Side-chain replacements in an antibody against a bacterial DUF3081 protein

How can a binder cover a surface where aromatic rings sit beside acidic side chains and exposed backbone? Burying a ring is generally favorable, but polar groups need new partners when they lose their water. A bacterial DUF3081 domain-containing protein poses this problem for an antibody Fv. All structures and binding outcomes here are computational predictions, and none comes from an assay.

Target sequence: MQNELDGKLLLNVYSKVEKNGQSVTTNNGAGFTLDGLTVSQGFDGYEVYYASSKVQLTLGFHHKWHSDAQNEKDMDAFIELIKHINNNY

Starting antibody: VH: QVQLVQSGAEVKKPGSSVKVSCKASGGSSDYVQYSWVRQAPGQGLEYLGWIFTNNGNTKYNEKFKGRVTITADKSTSTAYMELSSLRSEDTAVYYCARRPTQLSEGRYPENYWGQGTMVTVSS VL: DVVMTQSPLSLPVTLGQPASISCRSSQSLLQPSGDNALVWFQQRPGQSPRRLIYKASYRDSGVPDRFSGSGSGTDFTLKISRVEAEDVGVYYCMQAITPPHTFGQGTKLEIK

HC and LC mark the antibody's heavy and light chains, each numbered sequentially. Every candidate is built on and compared with the baseline, the best design so far.

What do LC Tyr58 to Thr and LC Pro99 to Tyr do to binding? They are predicted to impair it severely. In the baseline, LC Tyr58 rests against target Phe61 and LC Pro99 against target Phe43. The candidate has no reliable pose, so its contacts are unknown. Threonine may be too small for one contact, or tyrosine too bulky for the other.

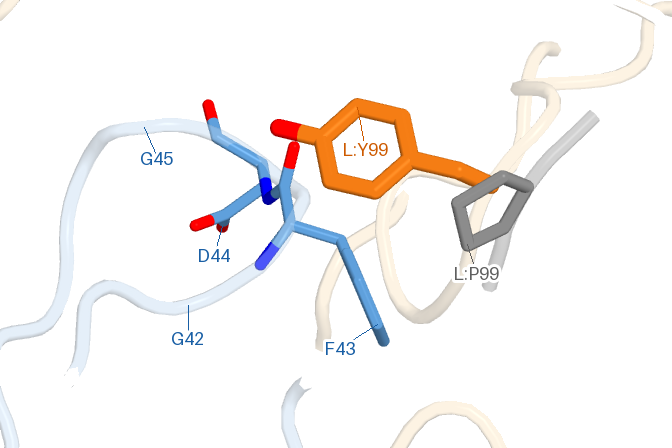
LC Pro99 to Tyr is overlaid on the baseline pose near target Phe43 and Asp44, with the old side chain gray, the new one orange and target residues blue. Dashes in these pictures mark polar contacts in a single prediction; the text counts only contacts that most of the models share.

Does the candidate with HC Asn55 to Ile and LC Gln31 to His outperform the baseline? No, its predicted binding is far worse. HC Asn55 only grazes target Tyr14, Glu18, Phe32 and Gln41, whereas LC Gln31 hydrogen-bonds to target Asp44 and lies against Glu47. Losing that bond could be costly, but the new pose is uncertain and neither replacement is tested alone.

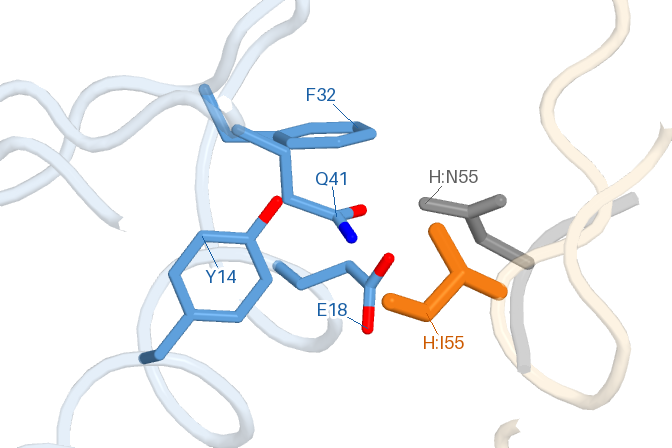
HC Asn55 to Ile is overlaid on the baseline pose beside target Tyr14, Glu18, Phe32 and Gln41.

Is binding up, down or flat with HC Arg99 to Tyr and HC Gln102 to Tyr? Sharply down, in the prediction. HC Arg99 hydrogen-bonds to target Tyr46 and the Asp44 backbone. HC Gln102 bonds to the backbone of target Gly45 and Gly60 while touching Tyr46 and Val48. No dependable pose emerges, and two large rings may simply not fit this polar network.

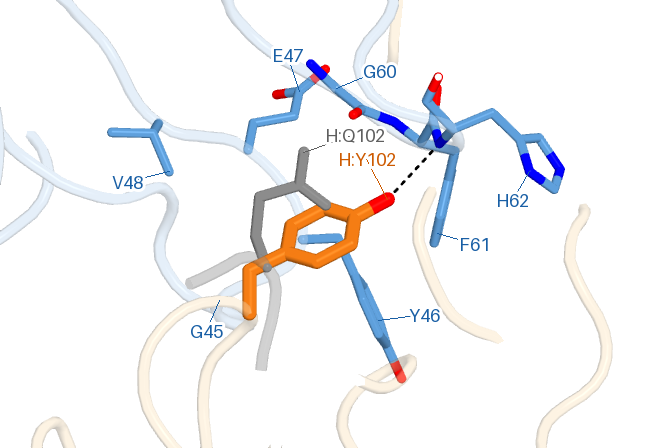
HC Gln102 to Tyr is shown with target Gly45, Tyr46, Val48 and Phe61.

If LC Pro32 to Ile goes into the binder, is the complex more or less stable? It is predicted to be less stable. The proline leans on target Tyr49, and its backbone hydrogen-bonds to target His66. The isoleucine cannot be placed with confidence, though its branching close to the backbone may suit this loop poorly.

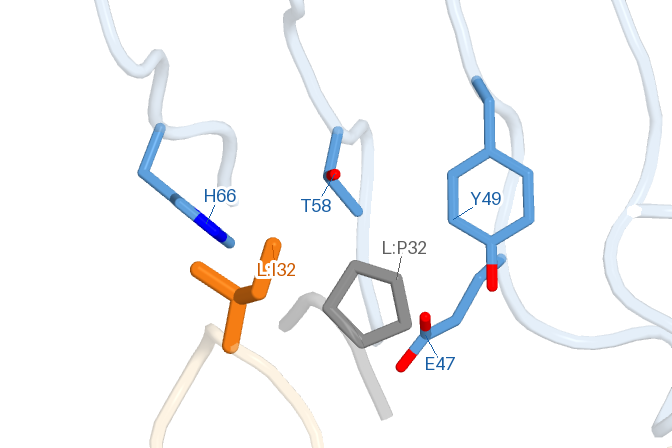
LC Pro32 to Ile is overlaid on the baseline pose near target Tyr49, Thr58 and His66.

Does HC Tyr108 to Phe strengthen or weaken the complex? It does neither appreciably in the model. The tyrosine just brushes target His62, and the phenylalanine makes no lasting contact, so the hydroxyl seems to contribute little. The baseline keeps tyrosine.

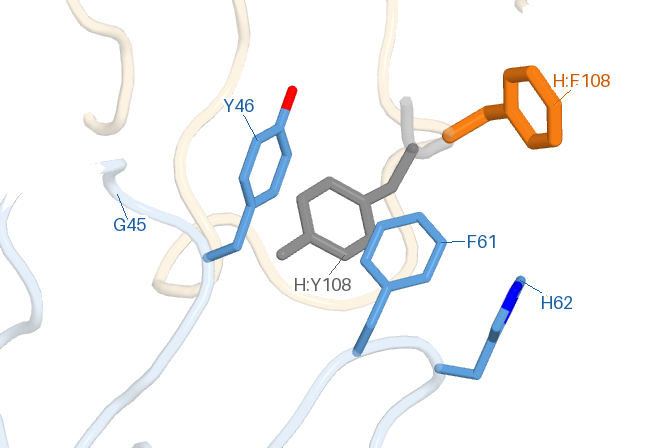
HC Tyr108 to Phe is shown with target Tyr46, Phe61 and His62.

Following HC Gln102 to Ile and LC Pro32 to Lys, how does the binder compare with the baseline? It is predicted to bind comparably, and neither replacement is kept. HC Ile102 retains the backbone bond to target Gly45 and trades the bond to Gly60 for packing against Tyr46, Glu47, Leu59 and Gly60. LC Lys32 meets target Thr58 instead of Tyr49 and preserves the backbone bond to His66. The new packing may offset what is lost.

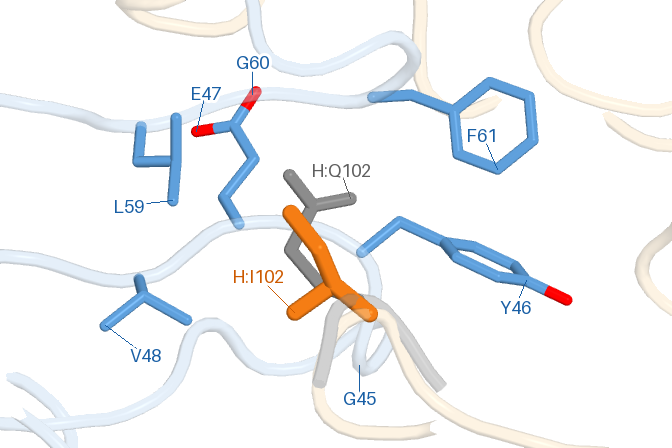
HC Gln102 to Ile is shown among target Gly45, Tyr46, Glu47, Leu59 and Gly60.

What does LC Asp35 to Arg do to binding? It leaves predicted binding essentially unchanged, so the baseline stands. The aspartate sits near target Glu47, another negative charge. Arginine removes that pairing but settles against target Phe61 without forming a salt bridge, suggesting that the apparent repulsion costs little.

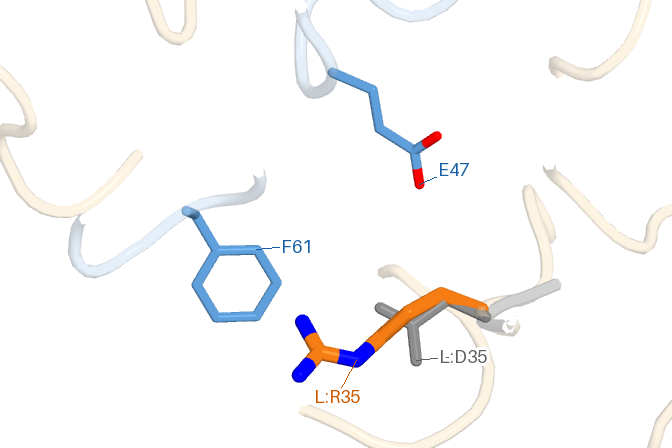
LC Asp35 to Arg is shown beside target Glu47 and Phe61.

Does the candidate with LC Pro32 to Arg and LC Ala96 to Gly outperform the baseline? No, they are predicted to perform alike, and the baseline stays. LC Arg32 keeps both the contact with target Tyr49 and the backbone bond to His66. LC Ala96 presses on target Asp44, while glycine only skims Phe43 and Asp44. Long, flexible side chains appear tolerable at LC position 32, at least in these pairings.

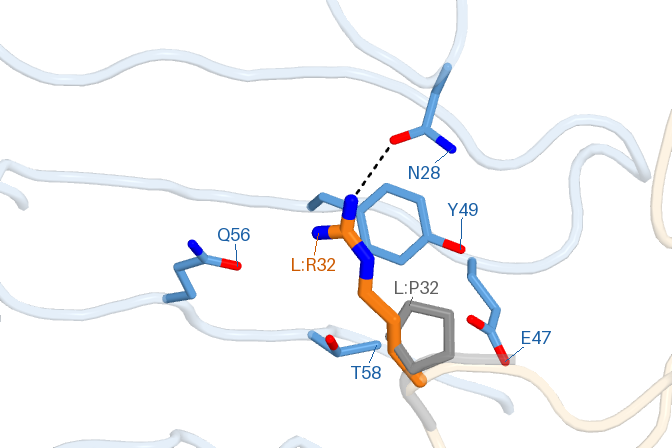
LC Pro32 to Arg is shown near target Glu47, Tyr49 and Thr58.

Is binding up, down or flat with HC Leu103 to Pro and LC Pro99 to Glu? Predicted binding is far down. HC Leu103 nestles against target Tyr14, Gln41 and Val48, and LC Pro99 against target Phe43. Proline lacks leucine's reach, and glutamate would bring a charge beside a nonpolar ring. Either could hurt, and there is no trustworthy pose to consult.

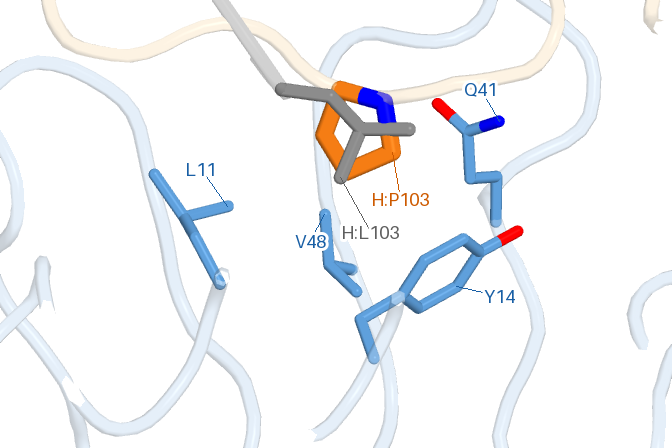
HC Leu103 to Pro is shown with target Leu11, Tyr14, Gln41 and Val48.

If HC Leu103 to Ser goes in alone, is the complex more or less stable? Much less stable, by the prediction. Although the new pose is unresolved, this replacement isolates the leucine's importance. Small, polar serine probably cannot cover the surface formed by target Tyr14, Gln41 and Val48.

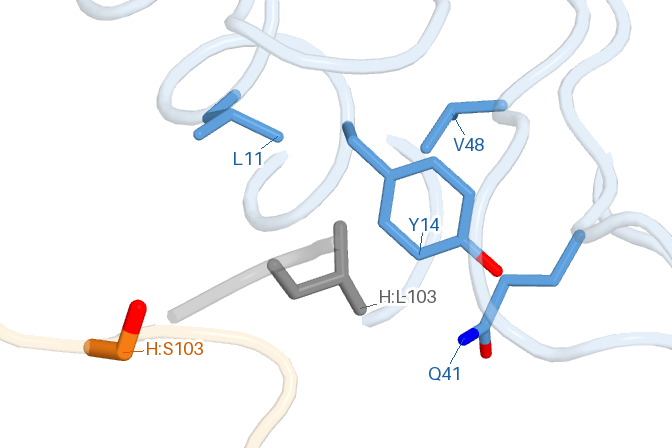
HC Leu103 to Ser is overlaid on the baseline pose beside target Leu11, Tyr14, Gln41 and Val48.

Do HC Gln102 to Met and LC Gln31 to Asp strengthen or weaken the complex? They are predicted to weaken it. Methionine cannot reproduce the side-chain bond from HC Gln102 to target Gly60, although the isoleucine candidate manages without it. Suspicion therefore leans toward LC Asp31, which would put an acid beside target Asp44 and Glu47. With paired replacements and no reliable pose, this remains an inference.

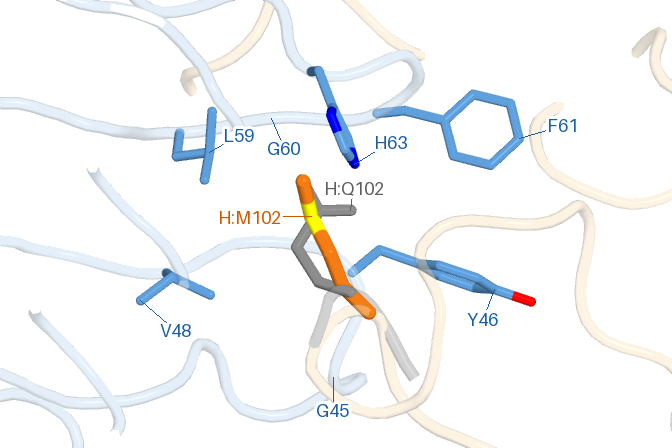
HC Gln102 to Met is shown among target Tyr46, Val48, Gly60 and Phe61.

Following HC Asn57 to Glu and HC Gln102 to Pro, how does the binder compare with the baseline? It is predicted to bind better, and both replacements enter the baseline. HC Asn57 scarcely reaches target Ala30, whereas the longer glutamate lies against it and hydrogen-bonds to its backbone. HC Pro102, lacking a backbone NH and a side-chain amide, gives up the bonds to target Gly45 and Gly60 but fits against Tyr46, Glu47, Val48, Gly60 and Phe61. Elsewhere, LC Arg51 gains packing with target Tyr46, while LC Pro32 loses target Tyr49 and LC Tyr54 loses target Phe61. The benefit could come from the new bond, broader packing or a stiffer loop.

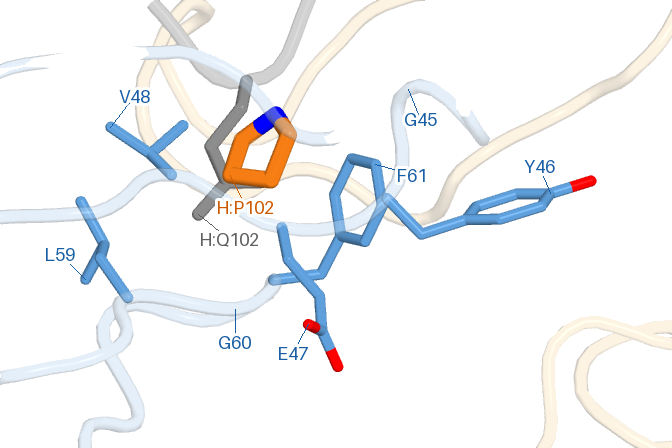
HC Gln102 to Pro is shown among target Tyr46, Glu47, Val48, Gly60 and Phe61.

What do HC Arg99 to His and LC Leu30 to Val do to binding? They greatly enhance predicted binding, and both are carried forward. Like the arginine, HC His99 bonds to the backbone of target Asp44 and rests on Gly45 and Tyr46, though a bond to the Gly45 backbone disappears. HC Gln33 gains a bond to the target Phe43 backbone, LC Pro32 regains target Tyr49, and LC Lys55 loses its salt bridge to target Asp44. Neither residue at LC position 30 steadily touches the target. The compact histidine may let neighboring loops settle, but an indirect effect of valine is also possible.

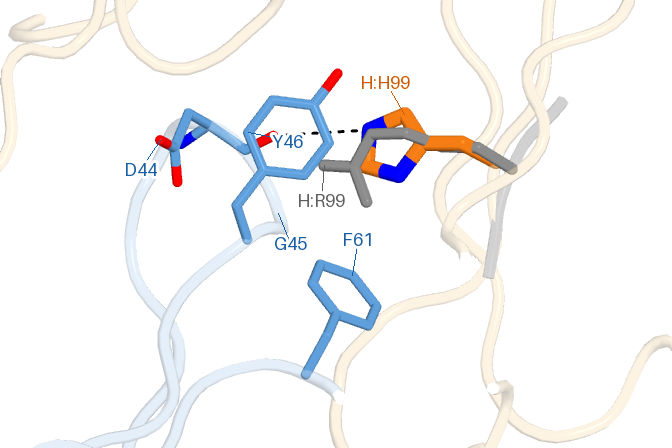
HC Arg99 to His is shown with target Asp44, Gly45, Tyr46 and Phe61.

Does the LC Pro100 to Gln candidate outperform the baseline? Yes, it outperforms in predicted binding and becomes the baseline. Neither residue makes a persistent target contact, so contacts do not explain the gain. Removing proline might relax the loop that presents LC Pro99 and LC His101 to target Phe43.

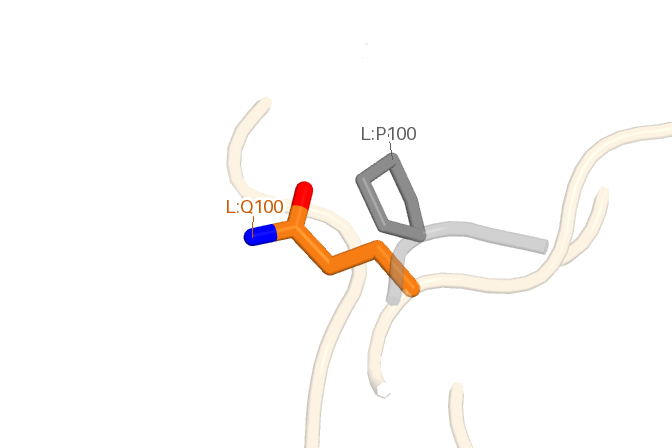
LC Pro100 to Gln is shown with no target residue close enough to draw.

Is binding up, down or flat with HC Tyr31 to Phe and HC Leu103 to Gly? Steeply down in the model, so neither is kept. HC Phe31 reaches target Tyr14, where the tyrosine has no steady contact, and HC Asn54 gains a hydrogen bond to the same residue. HC Gly103, however, abandons target Tyr14, Gln41 and Val48 and merely grazes Leu11. Given the serine result, the missing leucine is the likelier cause.

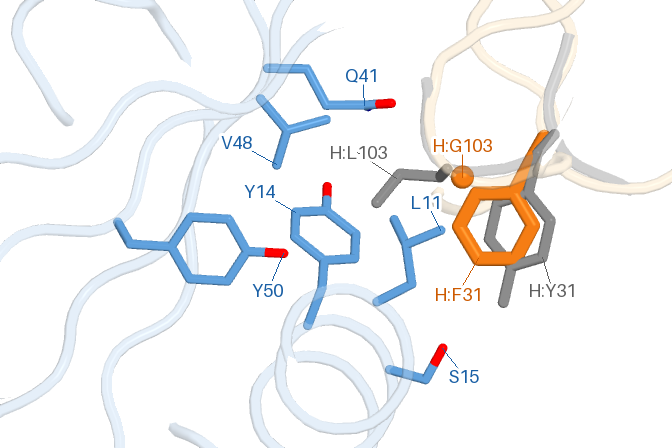
HC Leu103 to Gly and HC Tyr31 to Phe are shown with target Leu11, Tyr14, Gln41 and Val48.

The best design overall carries HC Asn57 to Glu, HC Arg99 to His, HC Gln102 to Pro, LC Leu30 to Val and LC Pro100 to Gln. It has a confidently modelled interface and is predicted to bind far better than the start.

Final antibody: VH: QVQLVQSGAEVKKPGSSVKVSCKASGGSSDYVQYSWVRQAPGQGLEYLGWIFTNNGETKYNEKFKGRVTITADKSTSTAYMELSSLRSEDTAVYYCARHPTPLSEGRYPENYWGQGTMVTVSS VL: DVVMTQSPLSLPVTLGQPASISCRSSQSLVQPSGDNALVWFQQRPGQSPRRLIYKASYRDSGVPDRFSGSGSGTDFTLKISRVEAEDVGVYYCMQAITPQHTFGQGTKLEIK

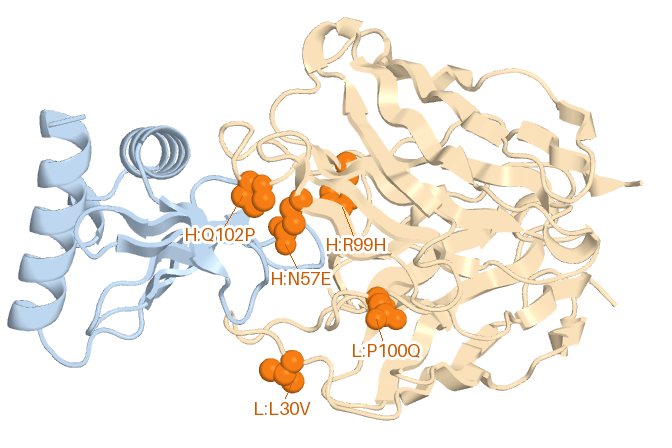
The final complex shows the target in pale blue and the binder in pale orange, with side chains that differ from the start as orange spheres.

What does this target want from a binder? The predictions favor close packing and hydrogen bonds around the target loop from Phe43 to Glu47. HC Trp50, LC Pro99 and LC His101 surround target Phe43, while HC Gln33 and HC His99 bond to the loop's backbone. Neutral LC Gln31 partners target Asp44, and positive LC Lys55 pairs with target Glu47. Alongside, HC Pro102 and HC Pro109 cover target Tyr46 and Phe61.

The clearest preference is for a substantial nonpolar side chain, here leucine, at HC position 103. The predictions also favor compact rings at HC positions 99 and 102 and glutamate at HC position 57, although each is supported only as part of a pair, and glutamine over proline at LC position 100. They argue against shrinking HC Leu103 or placing isoleucine at LC position 32. More tentatively, they discourage tyrosines at HC positions 99 and 102 and replacement of LC Gln31 or LC Pro99.